# Reading a nanobody interface on an archaeal profilin

A helix-borne tryptophan marks this site on profilin from a Thorarchaeota archaeon, with other aromatic residues and a polar loop nearby. The binder is a nanobody, numbered sequentially along its chain rather than by an antibody scheme. All structures and binding outcomes here are computed, and none has been tested experimentally.

Target: MESAIDNAWKALYFNNSKFQAFAVSAGSKIIWQTSNWNLVNGIEEIDHSMRSGADISLDGTEYGTVIREKHRYAGTAPDGKGHLLMAQIVGDTWVIAWVEESAIPALALVDLEMAAIGLKGAV

Starting nanobody: EVQLQASGGGFVQPGGSLRLSCAASGYTLSRYDMGWFRQAPGKEREFVSAIFGIGGGGTYYADSVKGRFTISRDNSKNTVYLQMNSLRAEDTATYYCAPFPPAPDYDYVGYVLYWGQGTQVTVSS

Structure prediction before any mutation:
């Protein structure tokens, strides 16, 4: 599991270095994260916001929804605070990522979805 | 191509202190996760400390150095420091600074793409 996640993240970052943080969740738990991004205390709020349709708030930053679909999400923070992206792997497992403000959220989300596809069967 | 240079090493007695510096030209260090690493003779390189570019500059330390070493960054000088206090013989090593892609806490070394020159720290009575 960790080796497959490491490989998927390295490939994603190598392809698009605007990705600057990455995590995998299962249920409301973080099962893998880059150490520069602690989502453990925020994942329950993320899950709640995804169910309610509210904008996601994380570490005091509110991400305005750009894309919200059953299996993927993109949100943009104000003041150059980047974008929050999510893509479903399978069932209740997700990849969650942050990209710097210069990224185009919809295009970066495609890259994240490819990483999610690569993890199917491994998580 | 941008290179980082570690400096500030030397000889010191056990219990002593040193401060290492890592300076760059050509890119802004505050945008990157930065780490200190070390390699003793006959051993593999190991992670020492990190200061993160994302998340407000959080810090992380290997268990073997917690409470004795402090990583810091001075953005006005584009420099990262490692303050090493209460030095022990086992701290003897070549010390390296490197940027690394965002990595999980179990494998910072495996995420470093290439290594620069290090600075030698020798702790001996």
């Amino acid at each position: 599991m960790e080796s497959a996640i490491d490989n998927a993240w390295k490939a994603l970052y190598f392809n698009n270095s605007k990705f600057q943080a990455f995590a995998v969740s299962a249920g409301s738990k973080i099962i893998w994260q880059t150490s520069n991004w602690n989502l453990v205390n925020g994942i329950e709020e993320i899950d709640h916001s995804m169910r309610s349709g509210a904008d996601i708030s994380l570490d005091g930053t509110e991400y305005g929804t750009v894309i919200r679909e059953k299996h993927r999400y993109a949100g943009t923070a104000p003041d150059g605070k980047g974008h929050l992206l999510m893509a479903q792997i399978v069932g209740d497992t997700w990849v969650i990522a942050w990209v710097e403000e210069s990224a185009i959220p919809a295009l970066a989300l495609v890259d994240l979805e490819m990483a999610a596809i690569g993890l199917k069967g491994a998580v | 191509e941008v290179q980082l240079q570690a400096s500030g090493g030397g000889f010191v007695q056990p219990g002593g202190s040193l401060r290492l510096s890592c300076a760059a030209s050509g890119y802004t260090l505050s945008r990157y996760d930065m780490g200190w690493f070390r390699q003793a003779p006959g051993k593999e390189r190991e992670f020492v400390s990190a200061i993160f570019g994302i998340g407000g500059g959080g810090t992380y330390y290997a268990d073997s150095v917690k409470g004795r070493f402090t990583i810091s960054r001075d953005n006005s000088k584009n420099t990262v420091y490692l303050q090493m206090n209460s030095l022990r013989a086992e701290d003897t090593a070549t010390y390296y600074c490197a940027p690394f892609p965002p990595a999980p806490d179990y494998d910072y070394v495996g995420y470093v793409l290439y290594w620069g020159q290090g600075t030698q720290v020798t702790v001996s009575s």

Each design makes substitutions in the nanobody and is compared with the template, the best design so far.

## Design 1: Phe52→Trp and Tyr106→Leu

Phe52 in CDR2 rests on the target's Ser35 and Asn36. Tyr106 in CDR3 touches profilin's Glu2 and hydrogen-bonds to Asp6 and Trp32.

The variant is predicted to bind far more weakly, with no reliable pose. Leucine cannot make those hydrogen bonds, and tryptophan may be too bulky.

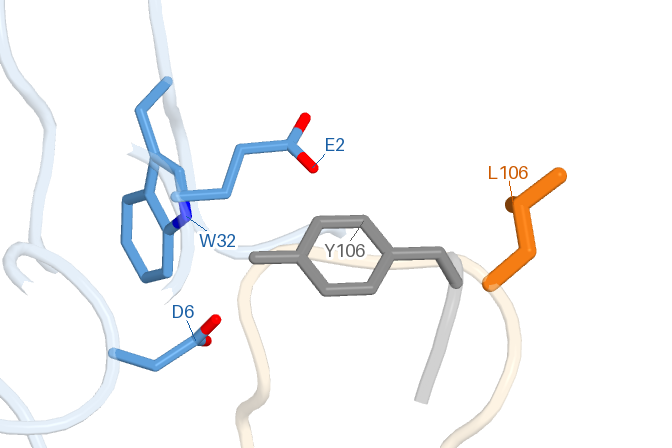
Tyr106→Leu is overlaid on the template pose near target Glu2, Asp6 and Trp32, with the old side chain gray, the new orange and the target blue. The close-ups each come from a single predicted structure, whose polar contacts are dashed; the description keeps to bonds found in a majority of the models.

## Design 2: Asp33→Glu and Pro102→Thr

Asp33 in CDR1 hydrogen-bonds to the target's Asn36. Pro102 in CDR3 nestles among profilin's Trp9, Tyr13, Gln20 and Thr34, its backbone bonding to Trp9.

Computed binding goes down sharply, and the binder's placement becomes uncertain. Threonine may fit this aromatic niche poorly, or glutamate may overreach Asn36.

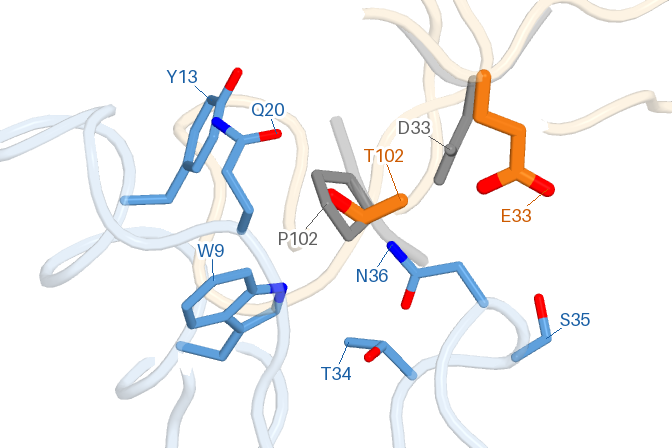
Pro102→Thr and Asp33→Glu are overlaid on the template pose near target Trp9, Tyr13 and Asn36.

## Design 3: Ile54→Leu and Pro101→Ser

Ile54 in CDR2 lies against the target's Gln20, and Pro101 in CDR3 against its Tyr13.

Predicted affinity falls steeply, leaving no trustworthy pose. Small, polar serine plausibly offers the tyrosine ring too little, although leucine's different branching could also matter.

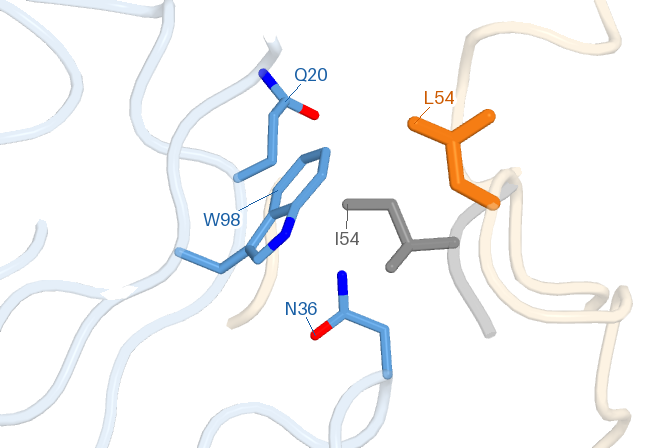
Ile54→Leu is overlaid on the template pose near target Gln20, Asn36 and Trp98.

## Design 4: Pro104→Trp and Tyr108→Thr

Within CDR3, Pro104 contacts the target's Trp32, and Tyr108 hydrogen-bonds to its Ser35.

The pair is predicted to destabilize the complex severely, and no dependable arrangement emerges. Tryptophan may crowd the space proline filled, while threonine may fall short of Ser35.

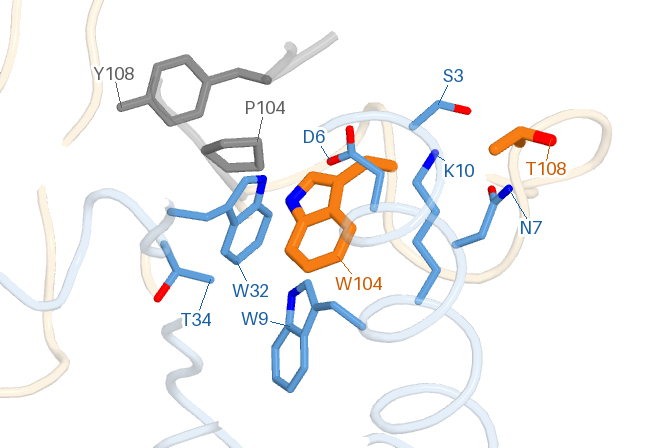
Pro104→Trp and Tyr108→Thr are overlaid on the template pose near target Asp6, Trp9 and Trp32.

## Design 5: Pro101→Ala and Tyr106→Leu

Pro101 leans on profilin's Tyr13, while Tyr106 bonds to its Asp6 and Trp32.

This design is predicted to bind much more weakly, again without a settled pose. It shares Leu106 with design 1, which casts suspicion on that substitution without isolating it.

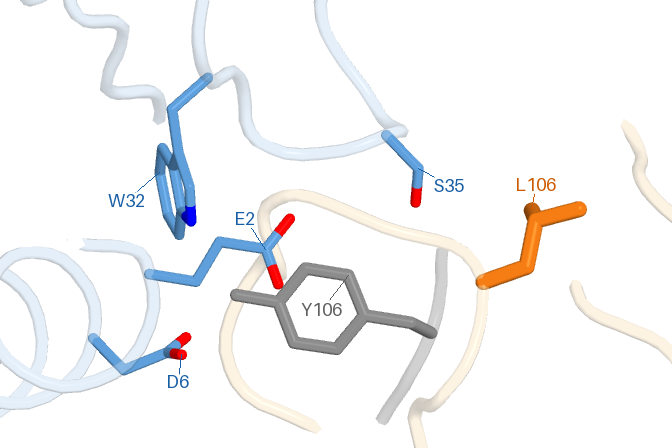
Tyr106→Leu is overlaid on the template pose near target Glu2, Asp6, Trp32 and Ser35.

## Design 6: Ile54→Tyr and Pro101→Met

The template's Ile54 touches only the target's Gln20, and Pro101 only its Tyr13.

Predicted affinity rises greatly, and this becomes the template. Tyr54 lies against profilin's Asn36, Trp37 and Trp98, while Met101 spans Trp9, Lys10 and Tyr13. The binder's Leu113 also reaches target Phe14. Both larger side chains probably cover aromatic surface that the earlier, smaller ones missed, though their contributions cannot be separated.

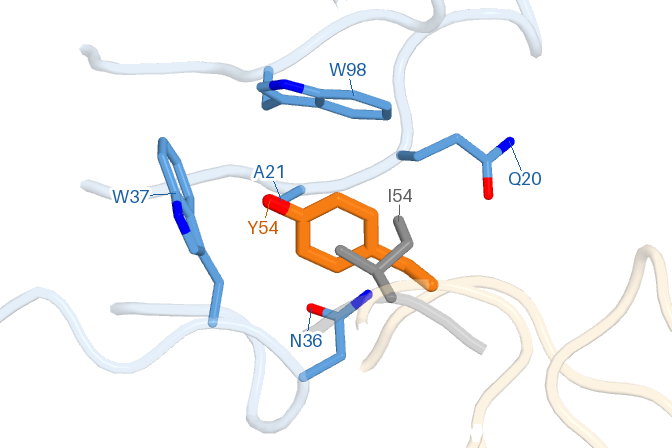
Ile54→Tyr is shown with target Gln20, Asn36, Trp37 and Trp98.

## Design 7: Tyr32→Arg and Gly55→Asn

Neither Tyr32 in CDR1 nor Gly55 in CDR2 makes a lasting contact with profilin.

Computed binding goes up, and both substitutions are carried forward. Arg32 rests on the target's Gln20 and forms a salt bridge with Glu100, while Asn55 hydrogen-bonds to Thr61. The binder's Arg31 gains a bridge to target Glu101. These polar pairings may outweigh the loss of Tyr106's bonds to profilin's Asp6 and Trp32.

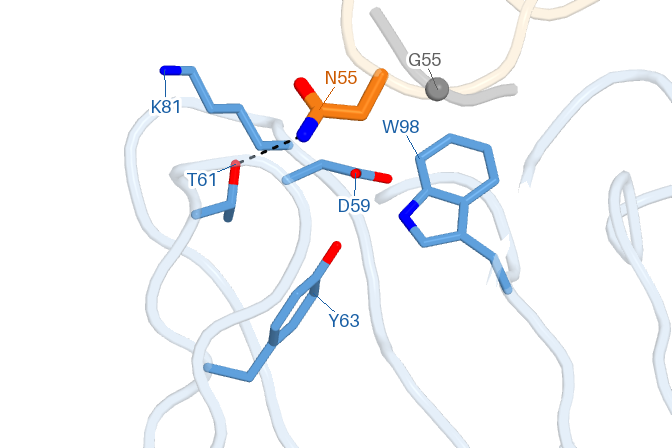
Gly55→Asn is shown in the new pose near target Asp59, Thr61 and Trp98.

## Design 8: Gly53→Ala and Tyr54→Asp

In CDR2, Gly53 grazes the target's Trp98. Tyr54 now covers profilin's Trp37, Asp59 and Trp98 and hydrogen-bonds to Asp59.

The substitutions are predicted to destabilize the complex greatly. Neither new residue holds a contact, and Asn55 loses target Thr61. Aspartate removes the ring and brings negative charge toward an acidic patch, a likely double penalty.

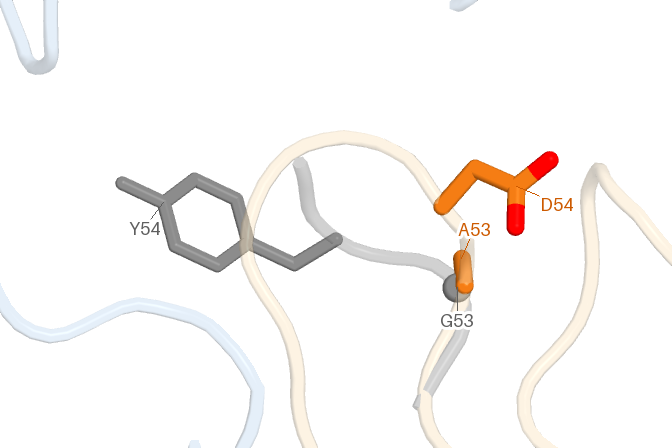
Tyr54→Asp and Gly53→Ala are shown in the new pose, with no target residue close enough to draw.

## Design 9: Phe52→Tyr and Tyr106→Asn

In this template, Phe52 sits on the target's Asn36 and Tyr106 on its Ser35.

Computed binding drops a long way. Tyr52 keeps its contact, but Asn106 only brushes Ser35, and Tyr54 trades its hydrogen bond to target Asp59 for one to Trp37. Losing the ring at 106 may loosen CDR3.

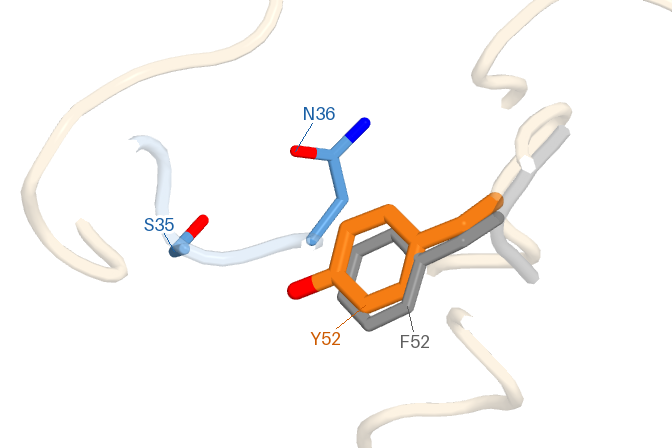
Phe52→Tyr is shown beside target Ser35 and Asn36.

## Design 10: Ala103→Gly and Asp105→Ser

Both CDR3 residues hydrogen-bond to profilin's Ser35 through their backbones.

Predicted affinity falls substantially. Those bonds survive, though Tyr54 parts from target Asp59. The local contacts do not explain the result; glycine's flexibility may make the loop costlier to order.

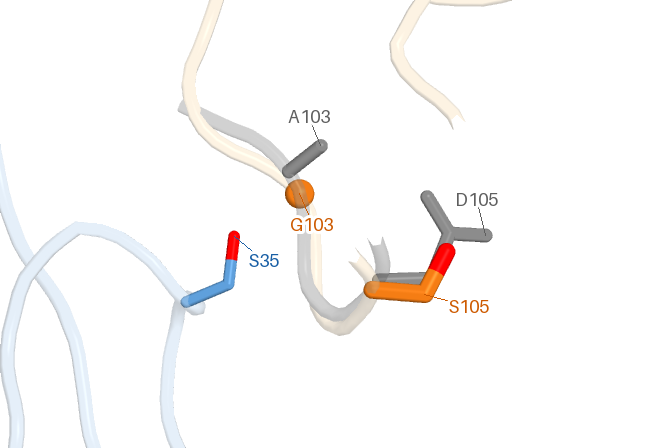
Ala103→Gly and Asp105→Ser are shown beside target Ser35.

## Design 11: Asp105→Ser and Tyr106→Glu

Asp105's backbone bonds to the target's Ser35, and Tyr106 lies against the same residue.

The variant is predicted to bind far more weakly. Ser105 keeps only a glancing contact, and Glu106 has no steady partner. CDR3's hold on this target loop appears to slacken.

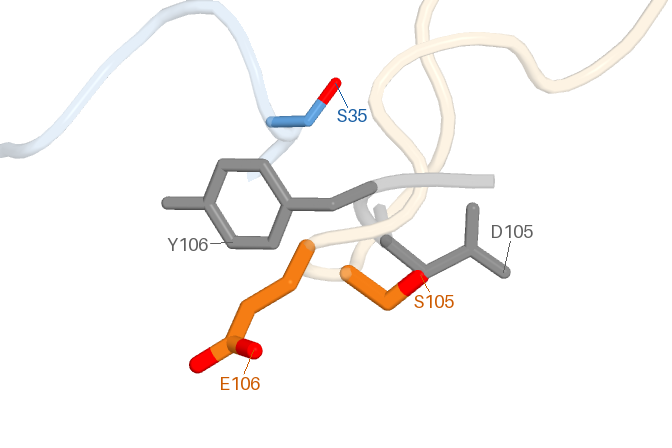
Asp105→Ser and Tyr106→Glu are shown near target Ser35.

## Design 12: Tyr54→Asp and Pro102→Lys

Tyr54 covers profilin's Trp37, Asp59 and Trp98, while Pro102 fills the niche by its Trp9 and Tyr13.

Computed binding goes down drastically, and no credible pose remains. Design 8 retained a pose with Asp54, so long, charged lysine may do further harm in the aromatic niche.

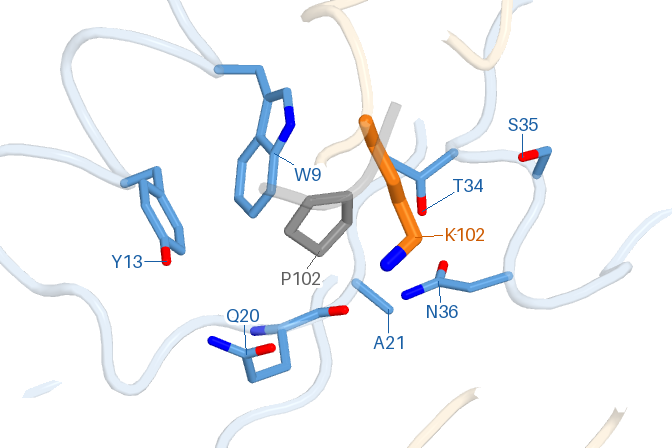
Pro102→Lys is overlaid on the template pose near target Trp9, Tyr13, Gln20 and Thr34.

## Design 13: Phe52→Glu and Asn55→Asp

Phe52 contacts the target's Asn36, and Asn55 hydrogen-bonds to its Thr61.

Predicted affinity falls. The binder shifts, with Glu52 still on Asn36 but Asp55 unpartnered. Arg31 loses profilin's Glu100 and Glu101, while Tyr106 regains bonds to Asp6 and Trp32. Added negative charge may be unwelcome near target Asp59.

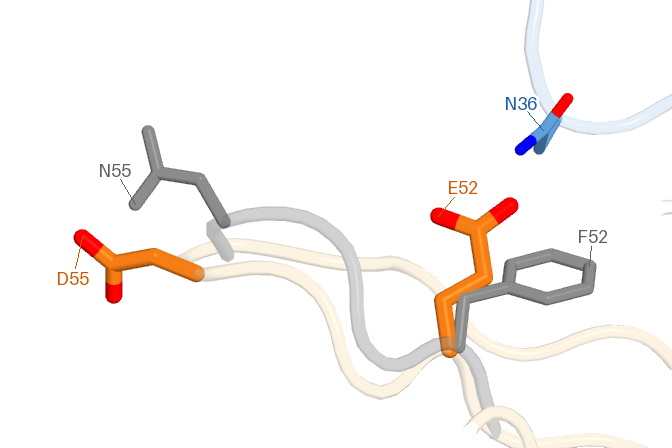
Asn55→Asp and Phe52→Glu are shown in the new pose with target Asn36.

## Design 14: Phe52→Leu and Tyr106→Ser

The two rings rest on neighboring target residues, Phe52 on Asn36 and Tyr106 on Ser35.

The change is predicted to destabilize the complex markedly. Leu52 still touches Asn36, but Asp33 loses its bond there, and Ser106 makes no lasting contact. Every replacement of Tyr106 has accompanied a large decline, suggesting that its ring matters, though none was tried alone.

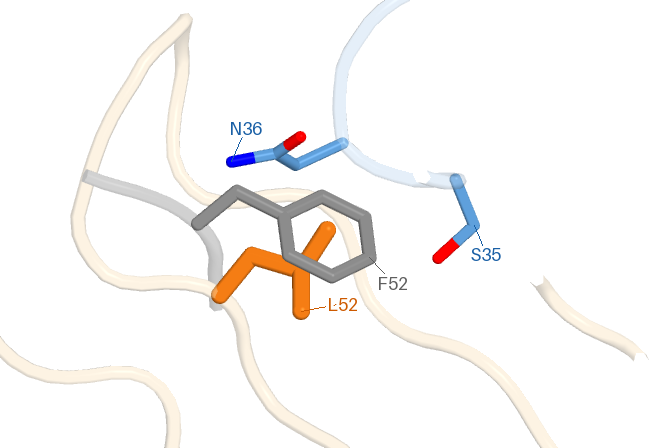
Phe52→Leu is shown beside target Ser35 and Asn36.

## Design 15: Arg31→Ser and Ala103→Ser

Arg31 in CDR1 lies against profilin's Glu100 and Glu101, forming a salt bridge with the latter. Ala103 bonds to the target's Ser35 through its backbone.

This design is predicted to bind more tightly and becomes the template. Ser31 settles against target Trp98, and Ser103 preserves the backbone bonds. The contacts give no clear explanation, but a salt bridge open to water often contributes little, and Arg32 still pairs with Glu100.

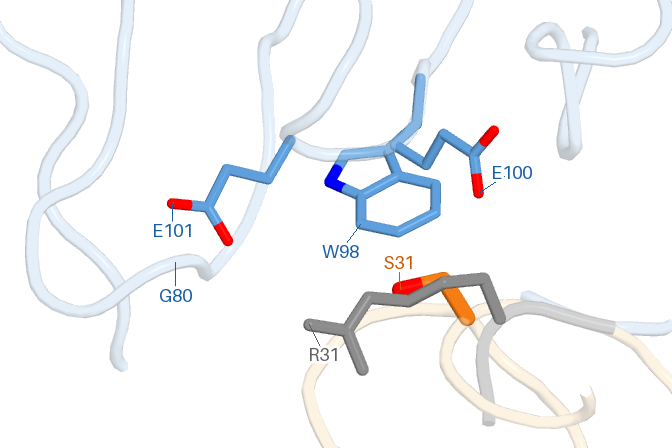
Arg31→Ser is shown with target Trp98, Glu100 and Glu101.

## Design 16: Ser31→Asp and Tyr108→Glu

Ser31 touches the target's Trp98, and Tyr108 hydrogen-bonds to its Ser35.

Computed binding goes down steeply. Asp31 gains a bond to the backbone of profilin's Glu101 but sits close to Glu100, where repulsion is likely. Glu108 finds no steady partner, and Asp105 also loses its bond to Ser35.

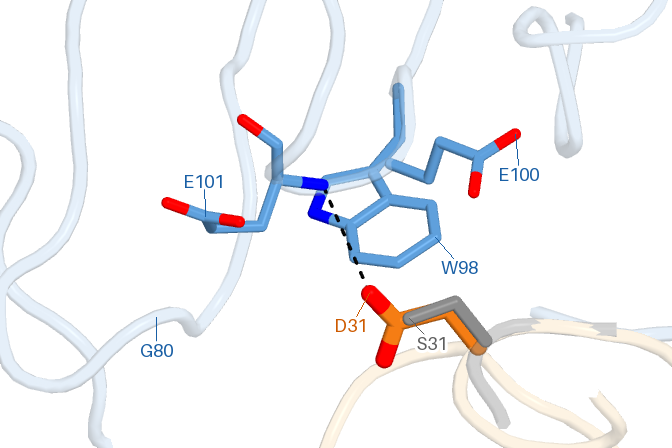
Ser31→Asp is shown with target Trp98, Glu100 and Glu101.

## The final design

Design 15 is the best overall, predicted to bind far more tightly than the start, with a confidently modelled interface. It carries Arg31→Ser, Tyr32→Arg, Ile54→Tyr, Gly55→Asn, Pro101→Met and Ala103→Ser.

Final nanobody: EVQLQASGGGFVQPGGSLRLSCAASGYTLSSRDMGWFRQAPGKEREFVSAIFGYNGGGTYYADSVKGRFTISRDNSKNTVYLQMNSLRAEDTATYYCAPFMPSPDYDYVGYVLYWGQGTQVTVSS

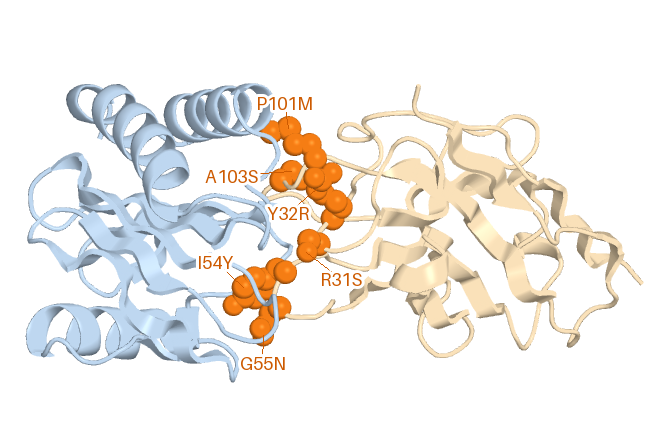
The final complex shows the target in pale blue, the binder in pale orange and the side chains that differ from the start as orange spheres.

## What this target wants

Since substitutions came in pairs, each preference is an inference. The predictions favor covering profilin's aromatic surfaces: a long nonpolar side chain at binder position 101 along Trp9, Lys10, Tyr13 and Phe14, compact prolines at 102 and 104, and tyrosine at 54 against Trp37 and Trp98.

At the target's Ser35 and Asn36, they favor backbone bonds from binder residues 103 and 105, alongside Asp33, Phe52, Tyr106 and Tyr108. Toward the edges, they favor Arg32 facing target Glu100, neutral Asn55 facing Asp59 and Thr61, and a small, uncharged residue at 31.

They disfavor new acidic side chains, especially at binder positions 31, 54 and 55, as well as losing the CDR3 tyrosines or replacing the prolines at 102 and 104.